The target is a putative XRE-family transcriptional regulator from Ancylobacter, or possibly one domain of it.

Target sequence: MPIPGFLCQAARTLLNVSQAWLWHQAAVSKKTINDFENGFLEPSDEIIGRIRRALEAGGAQFVFGEDVLGVVVYRSNEEESLSSRSAKRRTR

Starting nanobody, numbered sequentially along the chain: QVQLVESGGGLVQPGGRLRLSCAASGFTFSSYIMQWYRQSPGTERELVAAIAPDGSRTDYGDSVKGRFTISRDNAKTTVYLEMNSLKPEDTATYYCSADRGSIEYWGRGTQVTVSS

Modelled complex:
């Protein structure tokens, strides 16, 4: 199921990764990622699929239910992200 | 101690060229995406170019495609920006950035001024 752009952005925030990281992992231009996340563009299902797979490989799990639409991360990914808080953190 | 030190900026006439360098130290350079951003006063910072850790993939801002080339030398821990056919609109402070997902480093910038 293709994810909406706002869930792509939410997943990146939960994973604490940049659009540059996603460009590299998904092989999708940074402009396309930015326009998708901001609602300016709906890429092809193939492009959205590459984005989703990269985010899932990074630790995101998308949730699609009758009354639920969202994204979560595993606790082990959360602990790793928290342990890196003493480094300079990315801002976007 | 992480450092990113940009050099190669200056004053140049329209149509001219410059080559920017960013020397990196204090981290495993070959595992980072390297980027160039630029910013003019009163504007938001904009992406100029990005290059994958192994150099296999690049991306460019629309306004610089075909004129600028990003490259990297992992042995020298240096990223480059070759700027050709420079225009007054390219006048900005150029920043080097290193990015590995959750970790991001920035240089202090180097000024490029394109004016007759």
């Amino acid at each position: 199921m293709p994810i909406p752009g706002f869930l792509c952005q939410a997943a990146r925030t939960l994973l604490n990764v940049s659009q540059a990281w996603l460009w590299h992992q998904a092989a999708v231009s940074k402009k396309t990622i930015n326009d998708f996340e901001n609602g300016f563009l709906e890429p092809s299902d193939e492009i959205i699929g590459r984005i989703r797979r990269a985010l899932e490989a990074g630790g995101a799990q998308f949730v699609f239910g009758e009354d639920v639409l969202g994204v979560v991360v595993y606790r082990s990914n959360e602990e790793e992200s928290l342990s890196s808080r003493s480094a300079k953190r990315r801002t976007r | 101690q992480v450092q990113l030190v940009e050099s190669g900026g200056g004053l140049v006439q329209p149509g001219g060229r410059l080559r920017l360098s960013c020397a990196a130290s204090g981290f495993t350079f070959s595992s980072y995406i390297m980027q160039w951003y630029r910013q003019s006063p009163g504007t938001e910072r904009e992406l100029v170019a990005a290059i994958a850790p192994d150099g296999s993939r690049t991306d460019y801002g629309d306004s610089v495609k075909g004129r600028f080339t990003i490259s990297r030398d992992n042995a020298k821990t240096t990223v480059y920006l070759e700027m050709n056919s420079l225009k007054p609109e390219d006048t900005a402070t150029y920043y080097c950035s290193a990015d590995r997902g959750s970790i991001e480093y920035w240089g202090r910038g180097t000024q490029v001024t394109v004016s007759s």

All structures and outcomes here were computed rather than measured, with effects on binding inferred from how the predicted interfaces were rated.

The first design combined P53->K in the nanobody's CDR2 with E104->K in CDR3. P53 had rested against the target's H24, while E104 only grazed R90 and T91 in the target's tail. The result was a far poorer predicted binder, and the starting sequence remained the parent, the running best on which new edits were made. No reliable pose emerged. Added positive charge may have been unwelcome near that basic tail, or the proline may have been missed.

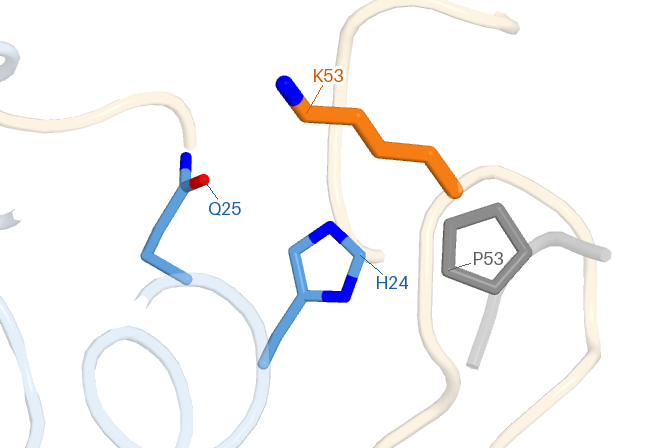
P53->K with the target's H24 and Q25; in close-ups, the old side chain is gray, the new one orange and target residues blue. Each close-up shows one of several predicted models, with close polar atoms joined by dashes; the description keeps to bonds found in a majority of the models.

R100->S shortened a CDR3 side chain that had no consistent contact with the target. This design was a better predicted binder and became the parent. Serine only brushed the target's W21, but next door the nanobody's G101 gained a backbone-to-backbone hydrogen bond with the target's S18. Removing a long, charged side chain probably let the loop settle against the target, so the benefit seems to have come through a neighbor.

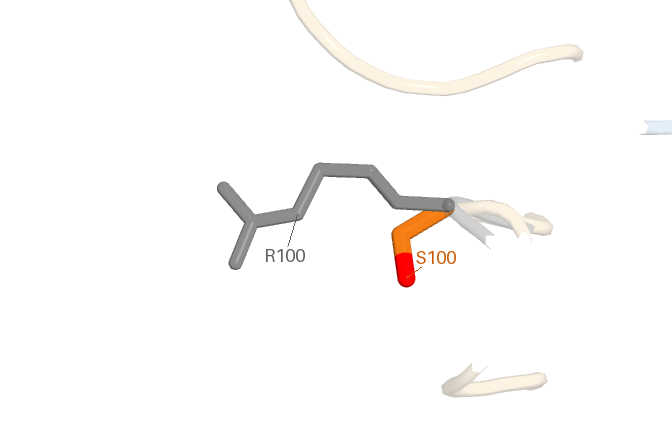
R100->S, with no target residue close enough to draw.

Next came R57->M and T58->V in CDR2. R57 had packed against the target's W23 and A27 and hydrogen-bonded to the backbone of H24; T58 had scarcely reached W23. Together they made a better predicted binder, and both were carried forward. M57 gave up the hydrogen bond and packed against W23, H24 and A27, while V58 stayed peripheral. Methionine's flexible, uncharged chain plausibly suited this largely aromatic face of a helix, though the valine may have contributed too.

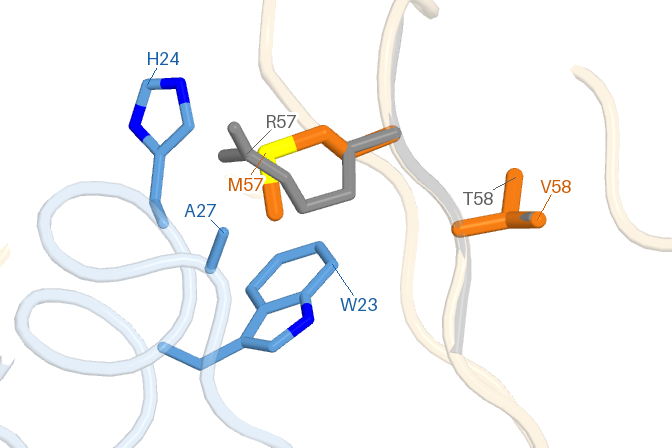
R57->M and T58->V with the target's W23, H24 and A27, the old binder laid onto the new pose.

A50->G and D59->E also changed CDR2. A50 had leaned on the target's W23, and D59 had lain against W23 and S29 while hydrogen-bonding to the backbone of K30. A better predicted binder resulted, and it took over as parent. G50 hardly touched W23, and E59 kept the W23 packing and K30 bond but left S29. Elsewhere in the nanobody, A52 now packed on the target's H24, and framework residue Y37 lost a hydrogen bond to K30. A trimmed side chain and a longer acid may together have let CDR2 sit more comfortably around the helix.

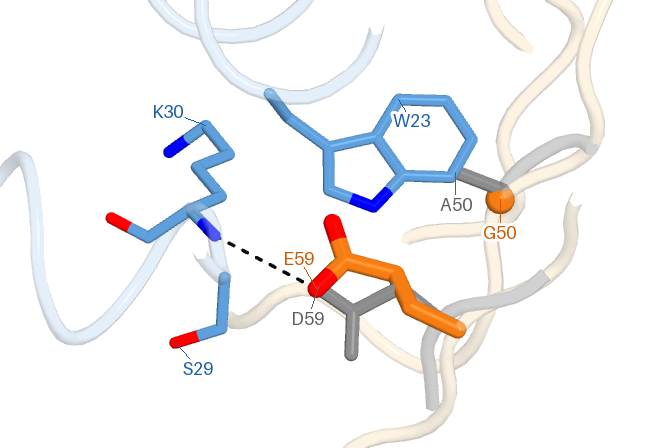
D59->E and A50->G with the target's W23, S29 and K30.

E59->Y was then paired with Y105->E in CDR3. E59 held the target's W23 and the K30 backbone, whereas Y105 had only a faint contact with the target's T91. The pair gave a much poorer predicted binder, with no dependable pose, and was dropped. Tyrosine cannot reproduce the way a carboxylate accepts hydrogen bonds, which is one possible cause, but the edits were not separated.

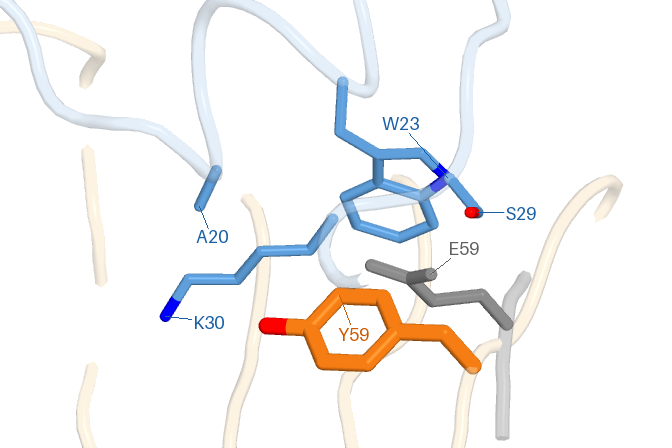
E59->Y with the target's A20, W23, S29 and K30.

Another design used E59->Q and G101->A. These positions supplied the parent's hydrogen bonds to the backbones of the target's K30 and S18, respectively. Small as the edits were, this was a far poorer predicted binder. It could not be placed on the target with confidence. Glutamine kept the length of glutamate without its charge, and alanine restricted a flexible backbone; either might have mattered.

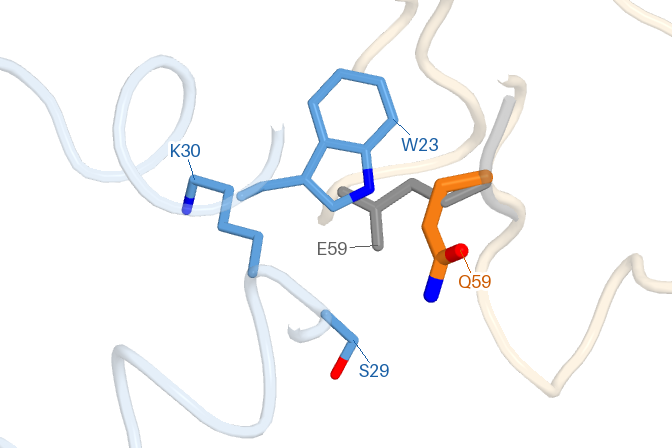
E59->Q with the target's W23, S29 and K30, laid onto the parent's pose.

P53->A and Y105->R replaced the proline lying on the target's H24 and the tyrosine skimming its T91. The design was a poorer predicted binder, so the parent stayed. Neither new residue held a steady contact, and the nanobody's I33, in CDR1, and A52 both came off H24. Its Q35 and Y37 gained hydrogen bonds to the target's K30, and its D99 packed on A20. Those gains apparently did not make up for the loosened grip on H24.

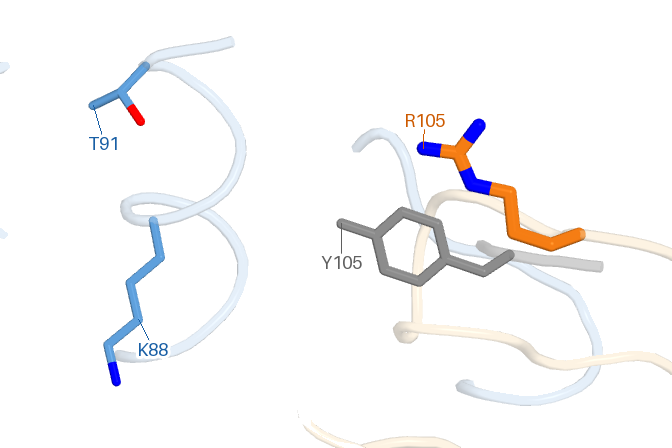
Y105->R with the target's K88 and T91.

G101->F and E104->I made CDR3 more hydrophobic. The glycine had provided the backbone bond to the target's S18, and the glutamate had been in light contact with its R90 and T91. This proved a much poorer predicted binder. F101 packed against the target's W21, but the S18 bond disappeared, I104 found no stable partner, and the nanobody's A52 left H24. The new aromatic contact may have come at the cost of the loop's fit.

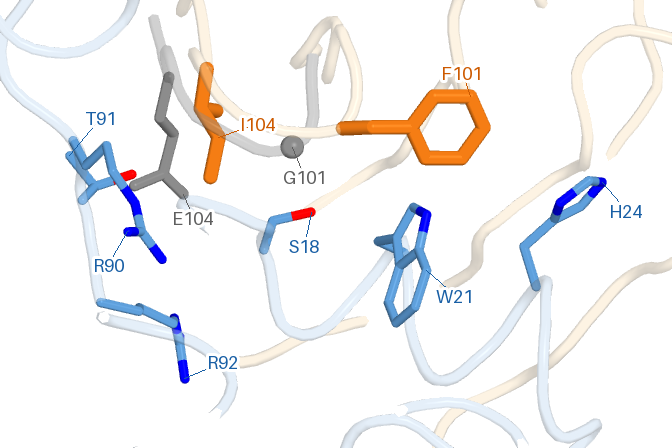
G101->F and E104->I with the target's S18, W21, H24, R90, T91 and R92.

D99->Y and G101->S altered the CDR3 residues that hydrogen-bonded to the target's S18, with G101 doing so through its backbone. The combination was a far poorer predicted binder and yielded no trustworthy pose. Both new side chains carried hydroxyls, but a hydrogen bond needs the right position as well as the right group, and the extra bulk probably disturbed the geometry.

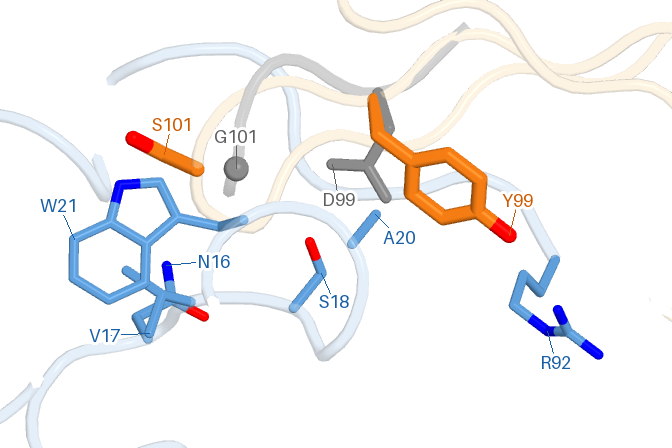
G101->S and D99->Y with the target's N16, V17, S18, A20, W21 and R92, laid onto the parent's pose.

G101->A was then made alone, adding just a methyl group to the residue whose backbone paired with the target's S18. That was enough to make a much poorer predicted binder. A101 lost the S18 bond, instead packing on the target's W21 and making a backbone hydrogen bond to R90, while the nanobody's D99 packed on A20. The loop likely needed glycine's freedom to bend, or its lack of a side chain. This edit could also account for the earlier result with E59->Q, leaving the glutamine's own effect unknown.

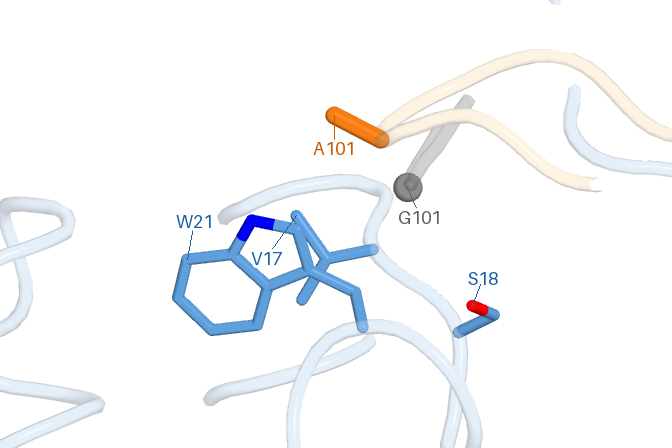
G101->A with the target's V17, S18 and W21.

D99->L exchanged the aspartate hydrogen-bonded to the target's S18 for a nonpolar residue of similar shape. The outcome was a far poorer predicted binder, with no convincing pose. Leucine's side chain cannot hydrogen-bond, and with no other edit present, this suggested that the site wanted the small acid. The earlier tyrosine, bulky and uncharged, fitted that reading too.

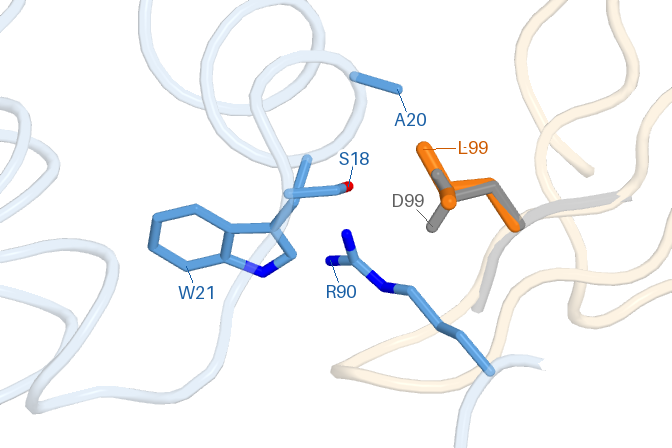
D99->L with the target's S18, A20, W21 and R90, laid onto the parent's pose.

P53->A returned, now with I103->V in CDR3. P53 had sat against the target's H24, and I103 had loosely skirted the tail from A87 to R90. This was a much poorer predicted binder. The pose shifted, leaving V103 faintly touching the target's R85 to A87, and the nanobody's Y37 regained its bond to K30. Once again A53 made no steady contact, and I33 and A52 lost H24. The repetition suggested that proline helped organize the packing around that histidine, although it was never changed alone.

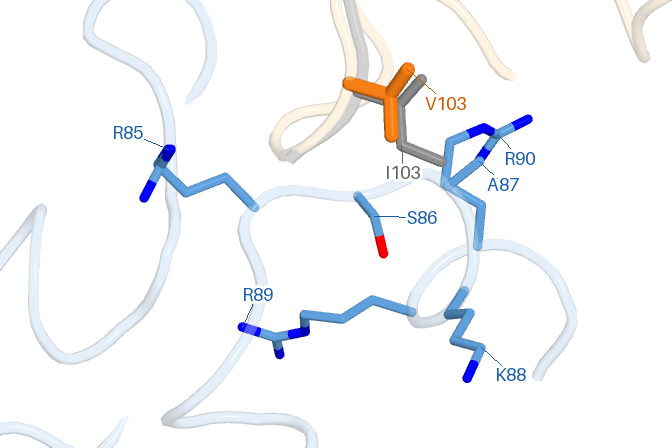
I103->V with the target's R85, S86, A87, K88, R89 and R90.

G101->T and S102->I put branched side chains in CDR3, where the glycine had bonded to the target's S18 and the serine had just reached its N16. They produced a far poorer predicted binder. T101 lay against the target's W21 without the S18 bond, and I102 remained marginal. New hydrogen bonds from the nanobody's Y37 to K30 and from E59 to W23 did not rescue it. Losing the glycine was again the likeliest explanation.

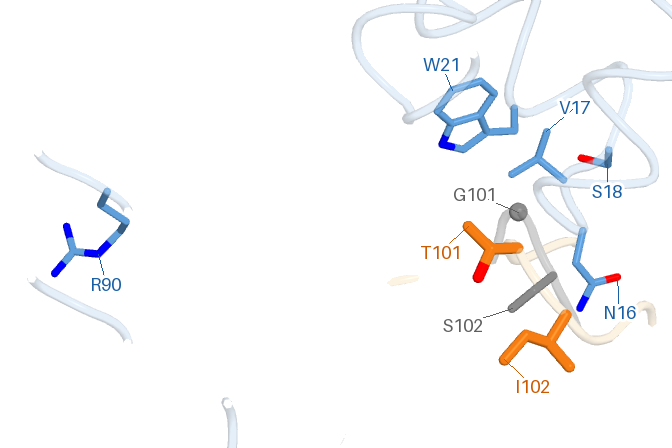
G101->T and S102->I with the target's N16, V17, S18, W21 and R90.

A52->L and E59->W enlarged CDR2 residues that met the target at H24 and at W23 and K30, respectively. The design was a much poorer predicted binder, and its placement on the target was uncertain. Crowding against the helix was a plausible cause, as was the loss of the acid, but there were no reliable contacts to decide between them.

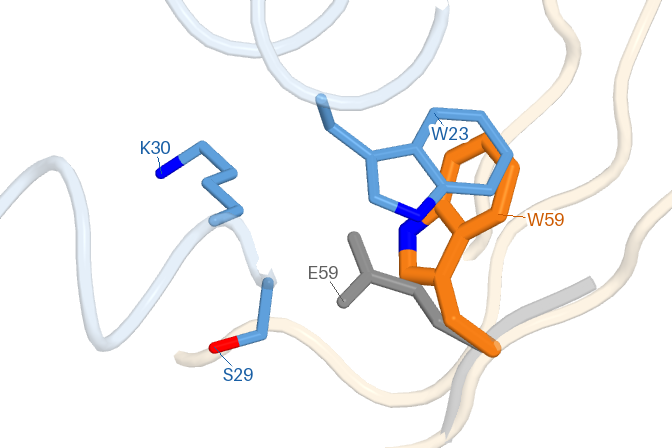
E59->W with the target's W23, S29 and K30, laid onto the parent's pose.

G101->H came with I103->V, changing the backbone partner of the target's S18 and a residue at the fringe of its tail. A far poorer predicted binder followed. Yet H101 kept the backbone pairing with S18 and packed on the target's V17 and W21. V103 lost touch with the tail, while the nanobody's S102 packed on N16 and Y37 bonded to K30. These contacts did not explain the result. They hinted that glycine offered more than the S18 bond, perhaps an unstrained loop, though the valine could also have hurt.

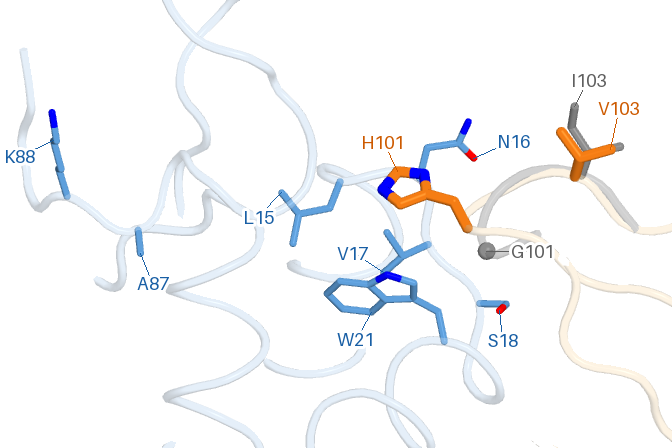
G101->H and I103->V with the target's L15, N16, V17, S18, W21, A87 and K88.

G101->T and I103->W revisited the same positions, one bonded to the target's S18 and the other glancing off A87 to R90. This too was a much poorer predicted binder. T101 traded the S18 bond for packing on the target's V17 and W21. W103 packed on A87 and K88 and made a backbone hydrogen bond to R90, which also formed a salt bridge with the nanobody's D99. Y37 and E59 added contacts with the target's K30. Engaging a probably flexible tail seemed a weak substitute for the glycine.

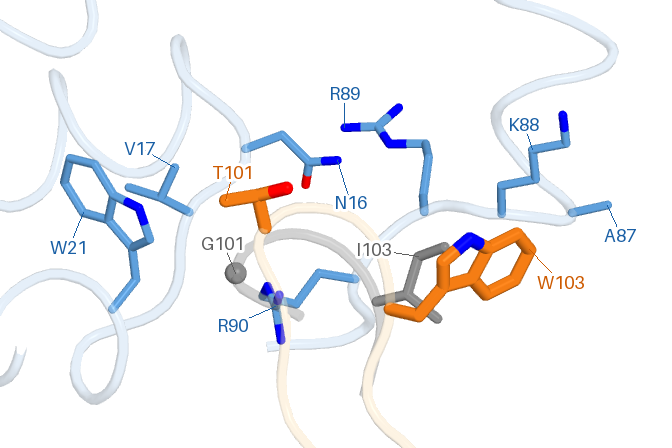
G101->T and I103->W with the target's N16, V17, W21, A87, K88, R89 and R90.

A52->V modestly enlarged the CDR2 residue tucked against the target's H24. By itself it made a far poorer predicted binder. V52 touched both W23 and H24, the nanobody's Y37 bonded to K30, and E59 gained a hydrogen bond to W23 and packing on K30. Nothing in those contacts accounted for the decline. Taken with the earlier leucine, the result suggested a space that fitted little more than a methyl group.

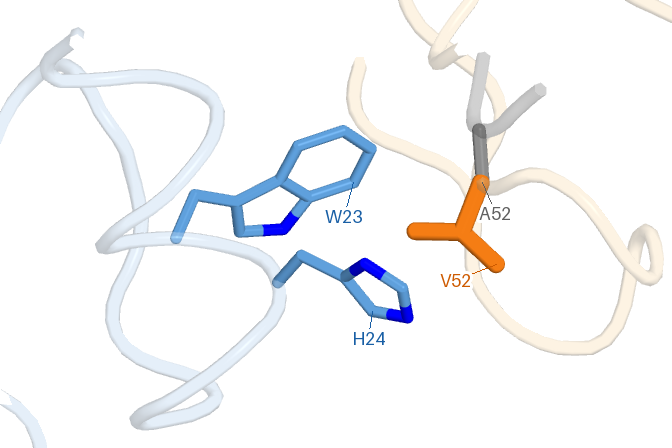
A52->V with the target's W23 and H24.

G50->Y and P53->R brought large side chains to CDR2, where the glycine had been only just in reach of the target's W23 and the proline had rested on H24. The pair made a much poorer predicted binder, without a credible pose, and the parent stood. Tyrosine may have crowded W23, and arginine may have undone the compact packing at H24.

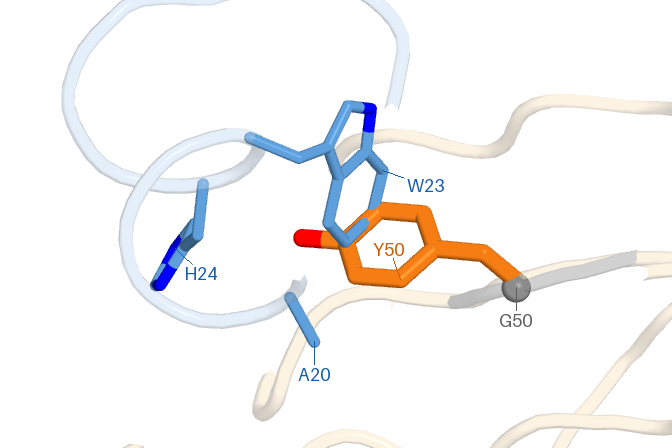
G50->Y with the target's A20, W23 and H24, laid onto the parent's pose.

The best overall was the fourth design, carrying A50->G, R57->M, T58->V, D59->E and R100->S. It was a far better predicted binder than the starting nanobody, with a confidently modelled interface.

Final sequence: QVQLVESGGGLVQPGGRLRLSCAASGFTFSSYIMQWYRQSPGTERELVAGIAPDGSMVEYGDSVKGRFTISRDNAKTTVYLEMNSLKPEDTATYYCSADSGSIEYWGRGTQVTVSS

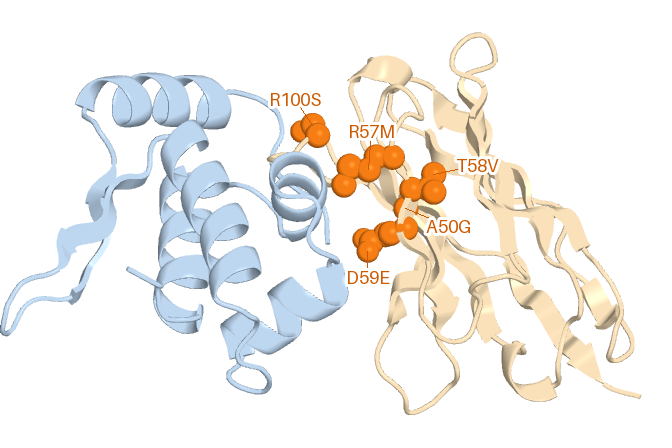
The final complex, with the target pale blue, the binder pale orange and side chains that differ from the start as orange spheres.

Against this target, the predictions favored compact, mostly nonpolar packing on the helix bearing A20, W23 and H24. The nanobody's I33, A52, P53 and M57 supplied it, with alanine preferred at 52 and proline apparently preferred at 53. Beside that patch, framework L47 rested on the target's K30, and an acid at 59 bonded to the K30 backbone, with glutamate there and glycine at 50 favored as a pair. At the target's S18, the predictions favored a small acid at nanobody position 99, serine over arginine at 100, and glycine at 101.

They disfavored any side chain tried at 101, nonpolar or aromatic replacements for D99, and designs with added bulk at 50, 52, 53 or 59, though most of those edits were tested only in pairs. Extra contacts with the target's W21, K30 or basic tail often appeared in poorer predicted binders, so the predictions favored preserving the fit at H24 and S18 over reaching for more.